# A nanobody against a MarR family regulator

The target is a MarR family transcriptional regulator from Ignatzschineriaceae, possibly just one domain of it.

Target sequence: MLLIGRLINCTILISDELEKLYATHHINRGEFDVLATLRRGGKPYELTPTELFSTLMITSGTMTNRLQQLKKKGLITRIANPQDARSLKVVLSPKGLAVIDQLIYQHVALEKTLYQLIPQETQRALEANLGDWLQGLRERNI

Starting nanobody (VHH): QVQLVESGGGLVQAGGSLRLSCAASGSDLSLHYTGWYRQAPGKQRELVAAINWYELIKYADSVKGRFTLSRDNAKNTVYLQMNSLKPEDTAVYYCNVIAGKSYWGQGTQVTVSS

The predicted pose of the binder on its target:
């Protein structure tokens, strides 16, 4: 119980810090994930909605809501998809690119602060042990 | 330029096993979505299993408990271990990587005889 409880509490505390960061740009974690996915893909920072919800492993309904909010905030636009007239590609706007680039920089800085709460040797051991545990969970099909 | 090479397909009896490989060049798979899809003759391509950059894994209901997806970052390769194969698993299996756009391999045939 202690090990599982500690894992859950670390996740909650870290997630809370990340949500505070996203909120400074008036977005949430889900909206950040969309912007980051588009950015990571490189220029021209575009994907179809299907590619987005597949990559993020979320439902199409959840993706539709996130895209509506991001468009309302001016962080994405939609352009015609010449390969499928019924779908539109999602593109980072210039404002969206500026926001996600700043957020990625701030995200890295916050992570560094969180890592520094424990020694580097402990960080490396934790990463390795969590990797082993994740592999065990996957082998049990959990 | 991302290039994908699938391998490991073949003919196998029902109940048997195969391991498919998708080796990539031109992109680091650990940073992207990789999905295995299959397409039987006359049918639409369907998702079998996928892994994303966050290490989340998804399986189609029809293959849960029988198929296992893994990624070897050192070899830049995603594997699909297929156990307890059934004739209805017969299809061409395709590797898909989403890295700025969608890339597809050439496909590898899996045939499961009864």
């Amino acid at each position: 119980m202690l090990l599982i409880g500690r894992l859950i509490n670390c996740t909650i505390l870290i997630s809370d810090e990340l949500e505070k960061l996203y909120a400074t740009h008036h977005i949430n974690r889900g909206e950040f994930d969309v912007l980051a996915t588009l950015r990571r893909g490189g220029k021209p920072y575009e994907l179809t909605p299907t590619e987005l919800f597949s990559t993020l492993m979320i439902t199409s309904g959840t993706m539709t809501n996130r895209l509506q909010q991001l468009k309302k905030k001016g962080l994405i636009t939609r352009i015609a998809n010449p390969q499928d007239a019924r779908s539109l590609k999602v593109v980072l706007s210039p404002k969206g690119l500026a926001v996600i680039d700043q957020l990625i920089y701030q995200h890295v800085a916050l992570e560094k602060t969180l890592y520094q709460l424990i020694p580097q040797e402990t960080q490396r051991a934790l990463e390795a042990n969590l990797g082993d545990w994740l592999q065990g969970l996957r082998e049990r099909n959990i | 330029q991302v290039q994908l090479v699938e391998s490991g397909g073949g003919l196998v009896q029902a109940g048997g096993s195969l391991r498919l490989s998708c080796a990539a060049s031109g992109s680091d798979l650990s940073l992207h979505y990789t999905g295995w899809y299959r397409q039987a003759p006359g049918k639409q391509r369907e998702l079998v299993a996928a892994i994303n950059w966050y290490e989340l894994i998804k399986y189609a209901d029809s293959v849960k408990g029988r198929f296992t997806l893994s990624r070897d970052n050192a070899k830049n390769t995603v594997y699909l271990q297929m156990n307890s194969l059934k004739p209805e698993d017969t299809a061409v299996y395709y590797c898909n990587v989403i890295a700025g756009k969608s890339y597809w391999g050439q496909g590898t045939q899996v045939t499961v005889s009864s």

Residues are numbered sequentially along each chain, without an antibody numbering scheme. Nothing here has been assayed: all structures and effects on binding are a model's predictions.

The site includes the target's helical residues Arg40, Glu51, Ser54, Thr55 and Arg138, and its loop residues Leu47 and Met57. The nanobody's three binding loops, CDR1 to CDR3, all reach it. Each candidate is made from the best design so far and compared with it.

## CDR1 and the contacts around target Thr55

Candidate 1 carries p.Thr34Ser in CDR1, and its predicted affinity is higher. Neither threonine nor serine holds a steady contact with the target, so the contacts do not explain the gain. Ser34 is carried forward.

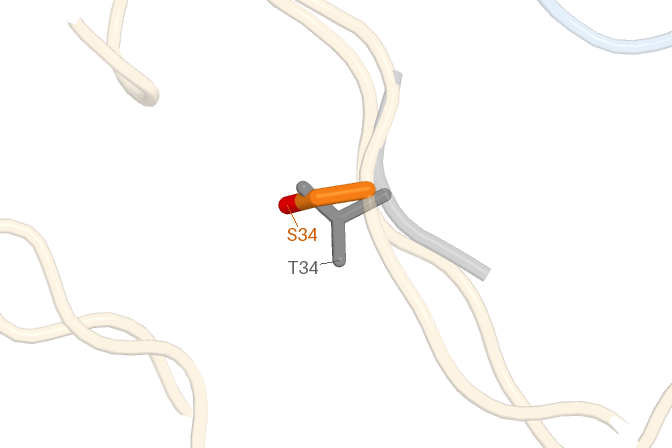
The p.Thr34Ser edit, with no target residue near enough to draw; close-ups show old side chains in gray, new ones in orange and target residues in blue. Throughout, dashed lines are the polar contacts of just the one model drawn; some don't hold up in repeat predictions, and the text doesn't count them.

Candidate 2 combines p.Asn52Tyr in CDR2 with p.Ile98Asn in CDR3, and it ranks far lower. Binder Asn52 normally hydrogen-bonds to the backbone of target Thr55 and rests against Met57, while binder Ile98 lies against target Glu51. The variant cannot be placed reliably on the target. A bulky ring at 52 or lost hydrophobic surface at 98 could be responsible, and both edits are dropped.

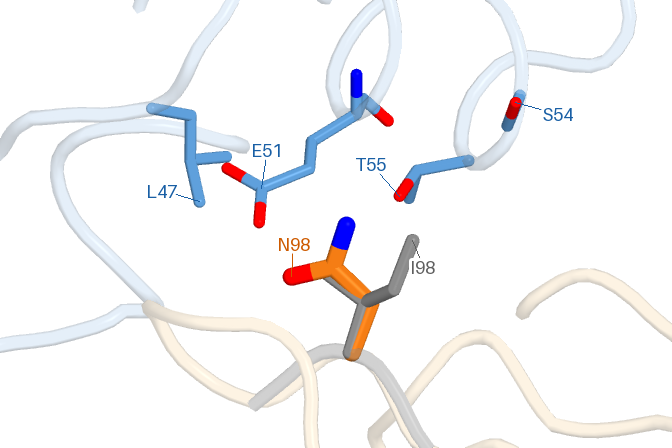
The p.Ile98Asn edit, laid onto the earlier design's pose, with target Leu47, Glu51, Ser54 and Thr55.

Candidate 3 pairs p.Asn52Asp with p.Ser102Gly in CDR3 and comes out far behind in the prediction. Again, no dependable binding arrangement emerges. Aspartate has asparagine's shape but lacks its side-chain hydrogen-bond donor, which may matter at the backbone of target Thr55. Binder Ser102 hydrogen-bonds to target Glu51 through both backbone and side chain, and glycine removes the hydroxyl and adds flexibility. The effects cannot be separated, and neither edit stays.

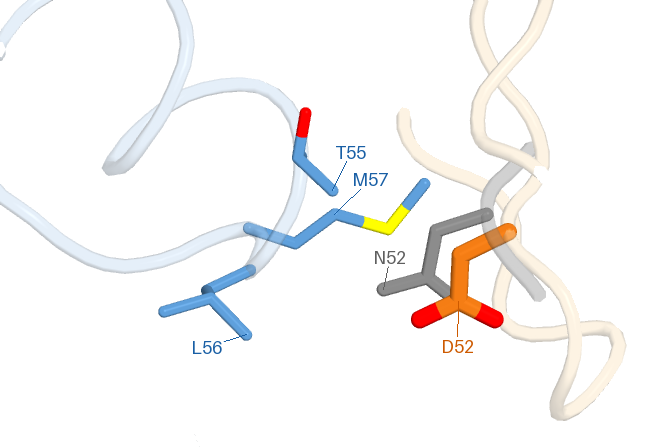
The p.Asn52Asp edit, with target Thr55, Leu56 and Met57.

With p.Trp53Phe in CDR2, candidate 4 has higher predicted affinity. The tryptophan leans on target Arg40, whereas phenylalanine also reaches target Thr55 and Leu56. Next door, binder Tyr54 gains a hydrogen bond and close contact with target Asp33. The smaller ring probably settles more snugly against these helices. Phe53 joins Ser34 in the best design so far.

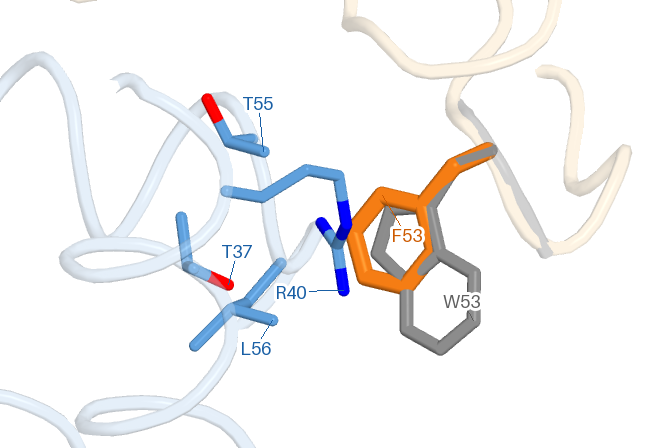
The p.Trp53Phe edit, with target Thr37, Arg40, Thr55 and Leu56.

Candidate 5 brings together p.Tyr33Leu in CDR1 and the reversal p.Phe53Trp, and predicted affinity decreases sharply. Binder Tyr33 normally spans target Ser54, Thr55 and Met57, but this variant has no trustworthy placement. It differs from candidate 1 only by the leucine, which suggests that the branched side chain is a poor substitute for the broad ring. Both edits are discarded.

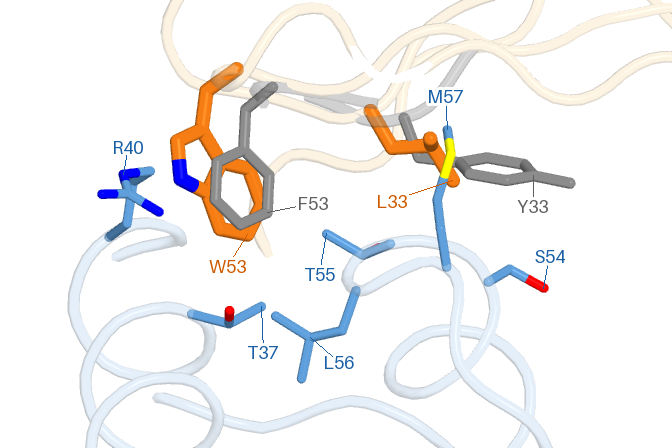
The p.Phe53Trp and p.Tyr33Leu edits, with target Thr37, Arg40, Ser54, Thr55, Leu56 and Met57.

## CDR3 and CDR1, from target Glu51 to Arg40

In candidate 6, p.Lys101Arg in CDR3 is predicted to be tolerated, with about the same rank. Lysine and arginine both only graze target Leu47 and Glu51. Exchanging one positive side chain for another at the rim presumably changes little, and Lys101 stays.

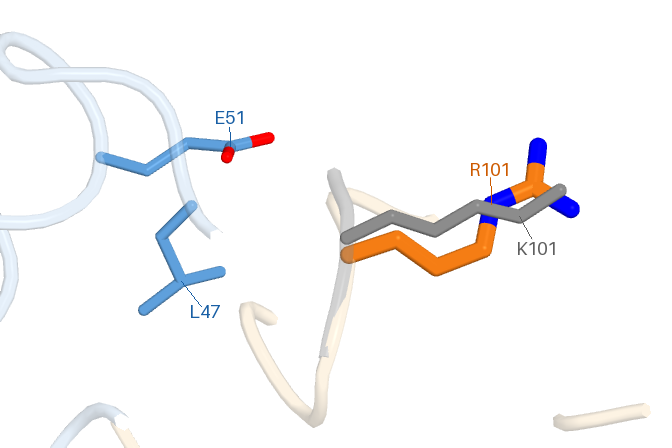
The p.Lys101Arg edit, with target Leu47 and Glu51.

Candidate 7, with p.Tyr33Arg, ranks lower. Arginine still lies along target Ser54 and Thr55 and adds a hydrogen bond to the Ser54 backbone, but it loses Met57. Elsewhere, binder Tyr54 gains a hydrogen bond to target Arg29, and binder Ser102 loses its packing against target Glu51. The new bonds apparently do not make up for an aromatic face against methionine, so Tyr33 remains.

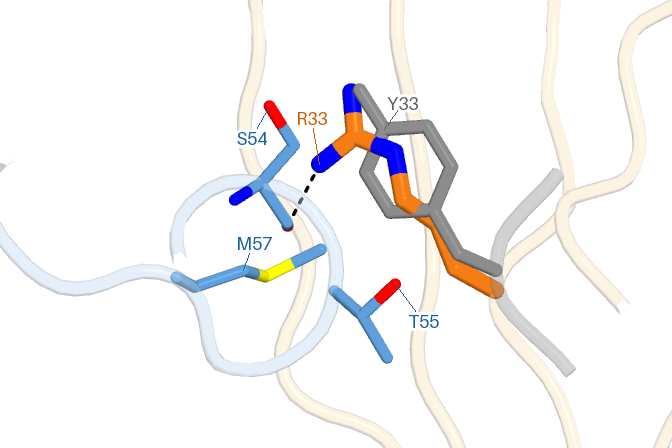
The p.Tyr33Arg edit, with target Ser54, Thr55 and Met57.

Candidate 8 combines p.Lys101Arg with p.Ser102Asp, and its predicted affinity is lower. Binder Arg101 is still peripheral. Asp102 keeps the backbone hydrogen bond and packing with target Glu51 but puts a negative charge beside that glutamate. Since p.Lys101Arg alone is neutral, this repulsion is the likely cause. A new contact between binder Lys64 and target Asn141 does not offset the loss, and neither edit is kept.

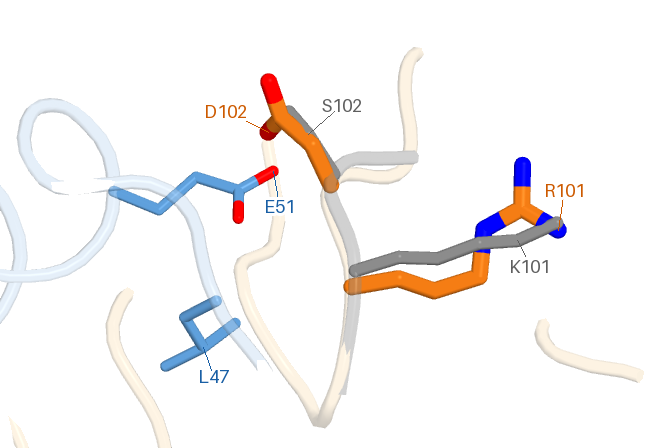
The p.Ser102Asp and p.Lys101Arg edits, with target Leu47 and Glu51.

Candidate 9 introduces p.Leu31Asp in CDR1 and comes out level in the prediction. Aspartate could in principle pair with target Arg40, but like leucine it merely brushes that residue. Binder Ser102 trades packing for a side-chain hydrogen bond to target Glu51. A complementary charge seems to offer little without close contact, and Leu31 stays.

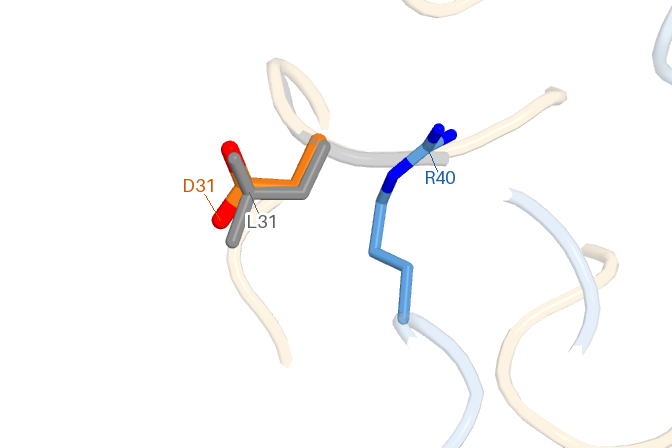
The p.Leu31Asp edit, with target Arg40.

The edit in candidate 10, p.Tyr33Pro, is predicted to be severely damaging. The binder's position on the target becomes uncertain. Proline removes the aromatic ring that covers target Ser54, Thr55 and Met57, and its constrained backbone may also distort CDR1. It is not adopted.

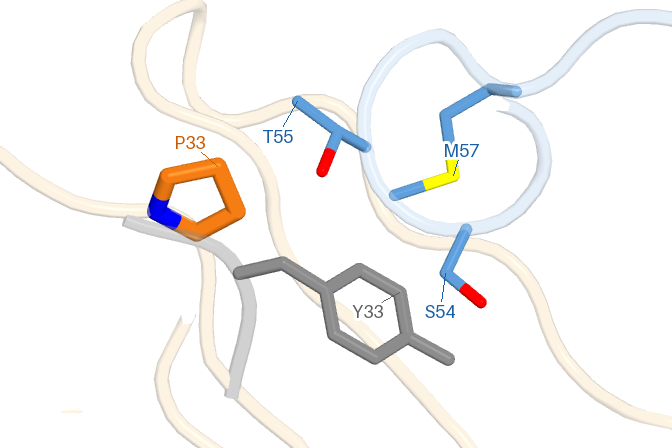
The p.Tyr33Pro edit, with target Ser54, Thr55 and Met57.

## CDR2 and CDR1, around target Asp33, Arg40 and Met57

Candidate 11 carries p.Tyr54His and p.Leu56Val, both in CDR2, and predicted affinity is essentially unchanged. Histidine gives up the tyrosine's hydrogen bond and packing with target Asp33. Valine sits against target Met57, whereas the binder's leucine only skims Met57 and Arg138. Binder Ser102 again swaps packing for a hydrogen bond to target Glu51. The loss and gain may cancel, or both may be minor. Neither edit is carried forward.

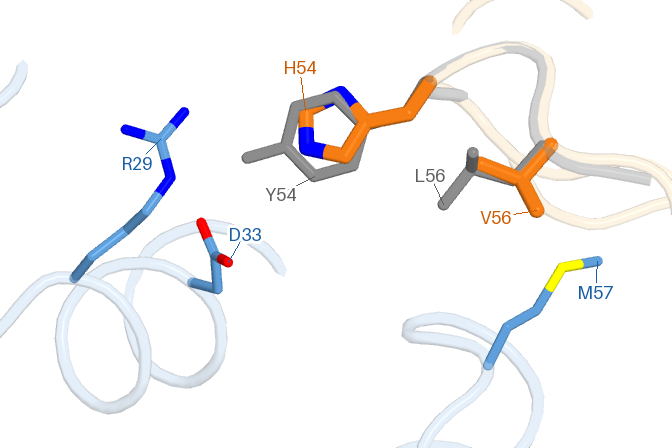
The p.Tyr54His and p.Leu56Val edits, with target Arg29, Asp33 and Met57.

With p.Asn52Phe alone, candidate 12 ranks far lower. No reliable complex is predicted. Phenylalanine cannot reproduce asparagine's hydrogen bond to the backbone of target Thr55, and it may crowd Met57. Tyrosine and aspartate here also accompany large losses, albeit with second edits, so this position appears to need a compact hydrogen-bond donor. Asn52 stays.

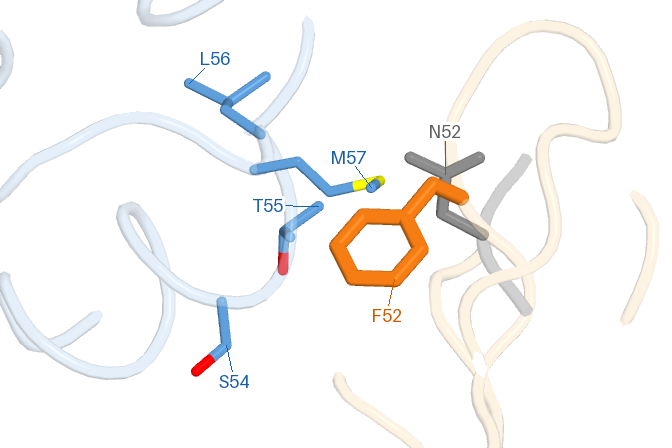
The p.Asn52Phe edit, with target Ser54, Thr55, Leu56 and Met57.

Candidate 13 has p.Leu31Val and ranks about the same. Valine, like leucine and aspartate, makes only glancing contact with target Arg40, so this side chain seems to matter little. Binder Tyr54 gains a hydrogen bond to target Arg29, and binder Ser102 exchanges packing for a hydrogen bond to target Glu51, with no net benefit. The best design so far is unchanged.

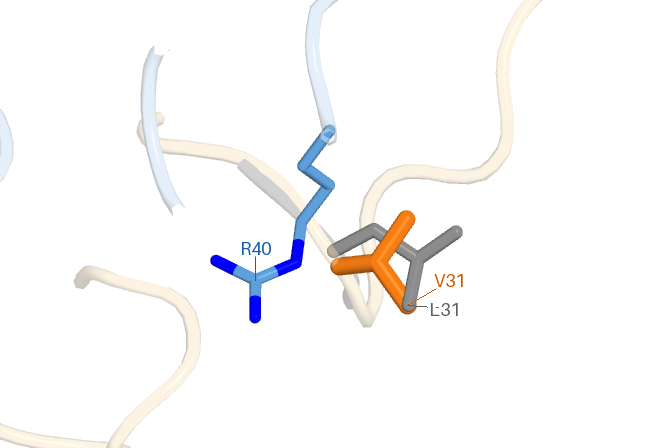
The p.Leu31Val edit, with target Arg40.

Candidate 14 joins p.Tyr33Thr to p.Lys58Tyr in CDR2, and predicted affinity decreases greatly. Threonine touches target Ser54 and hydrogen-bonds to Thr55 but misses Met57. Binder Tyr58 keeps the lysine's contact with target Met57 and adds target Phe53.

The wider interface shifts too. Binder Leu47 meets target Phe53 and Ser54, and binder Asn52 presses against target Thr55. Meanwhile, binder Tyr54 lets go of target Asp33, and binder Ser102 loses its backbone bond to target Glu51. The outcome fits the other replacements of binder Tyr33, though Tyr58 may contribute. Both edits are dropped.

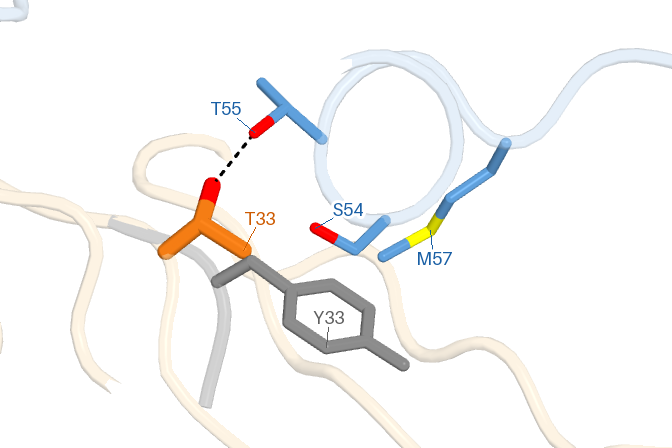
The p.Tyr33Thr edit, with target Ser54, Thr55 and Met57.

Candidate 15 combines p.His32Tyr in CDR1 with p.Tyr54Arg and comes out ahead in the prediction. Where histidine hardly reaches target Arg40, tyrosine lies against it and hydrogen-bonds to its backbone. Binder Arg54 replaces the old hydrogen bond and packing at target Asp33 with a salt bridge, a pairing of opposite charges. Binder Ser102 also trades packing for a hydrogen bond to target Glu51. Either edit could plausibly help, but neither is tested alone. Both are kept.

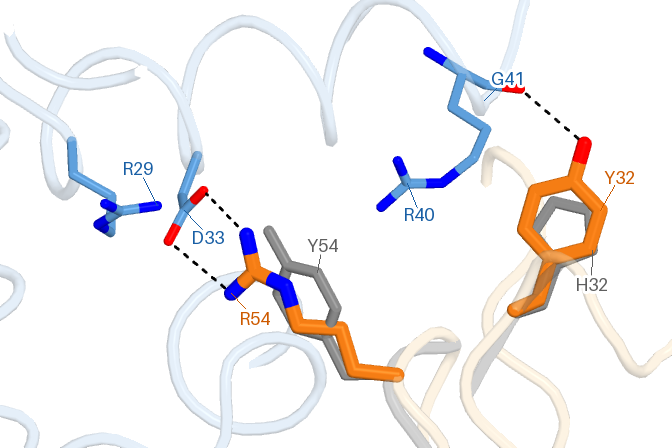
The p.Tyr54Arg and p.His32Tyr edits, with target Arg29, Asp33, Arg40 and Gly41.

## The whole interface

Candidate 15 is the best design overall, carrying p.His32Tyr, p.Thr34Ser, p.Trp53Phe and p.Tyr54Arg. It ranks far higher than the starting nanobody, and its interface is predicted with confidence.

Final sequence: QVQLVESGGGLVQAGGSLRLSCAASGSDLSLYYSGWYRQAPGKQRELVAAINFRELIKYADSVKGRFTLSRDNAKNTVYLQMNSLKPEDTAVYYCNVIAGKSYWGQGTQVTVSS

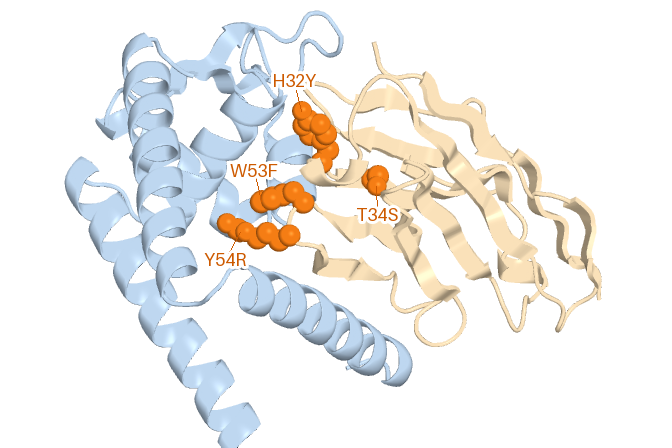
The final complex, with the target in pale blue, the binder in pale orange and side chains that differ from the start as orange spheres.

## What this target wants from a binder

At target Ser54, Thr55 and Met57, the predictions favor a broad aromatic side chain at binder position 33 and a compact hydrogen-bond donor at 52, as Tyr33 and Asn52 provide. They prefer phenylalanine to tryptophan at binder position 53, against target Arg40, Thr55 and Leu56. Binder Tyr32 at target Arg40 and binder Arg54 at target Asp33 are favored as a pair, and Ser34 is favored without any steady contact.

At target Glu51, the predicted interface uses hydrophobic binder Ile98 and small, polar Ser102. Binder Glu55 and Ile57 hold target Arg138, though neither is varied, and binder Lys58 rests on target Met57. Binder positions 31 and 101 tolerate the substitutions tried.

The predictions disfavor giving up the ring at binder position 33, putting a bulky aromatic at 52, and placing a negative charge at 102 beside the target's glutamate.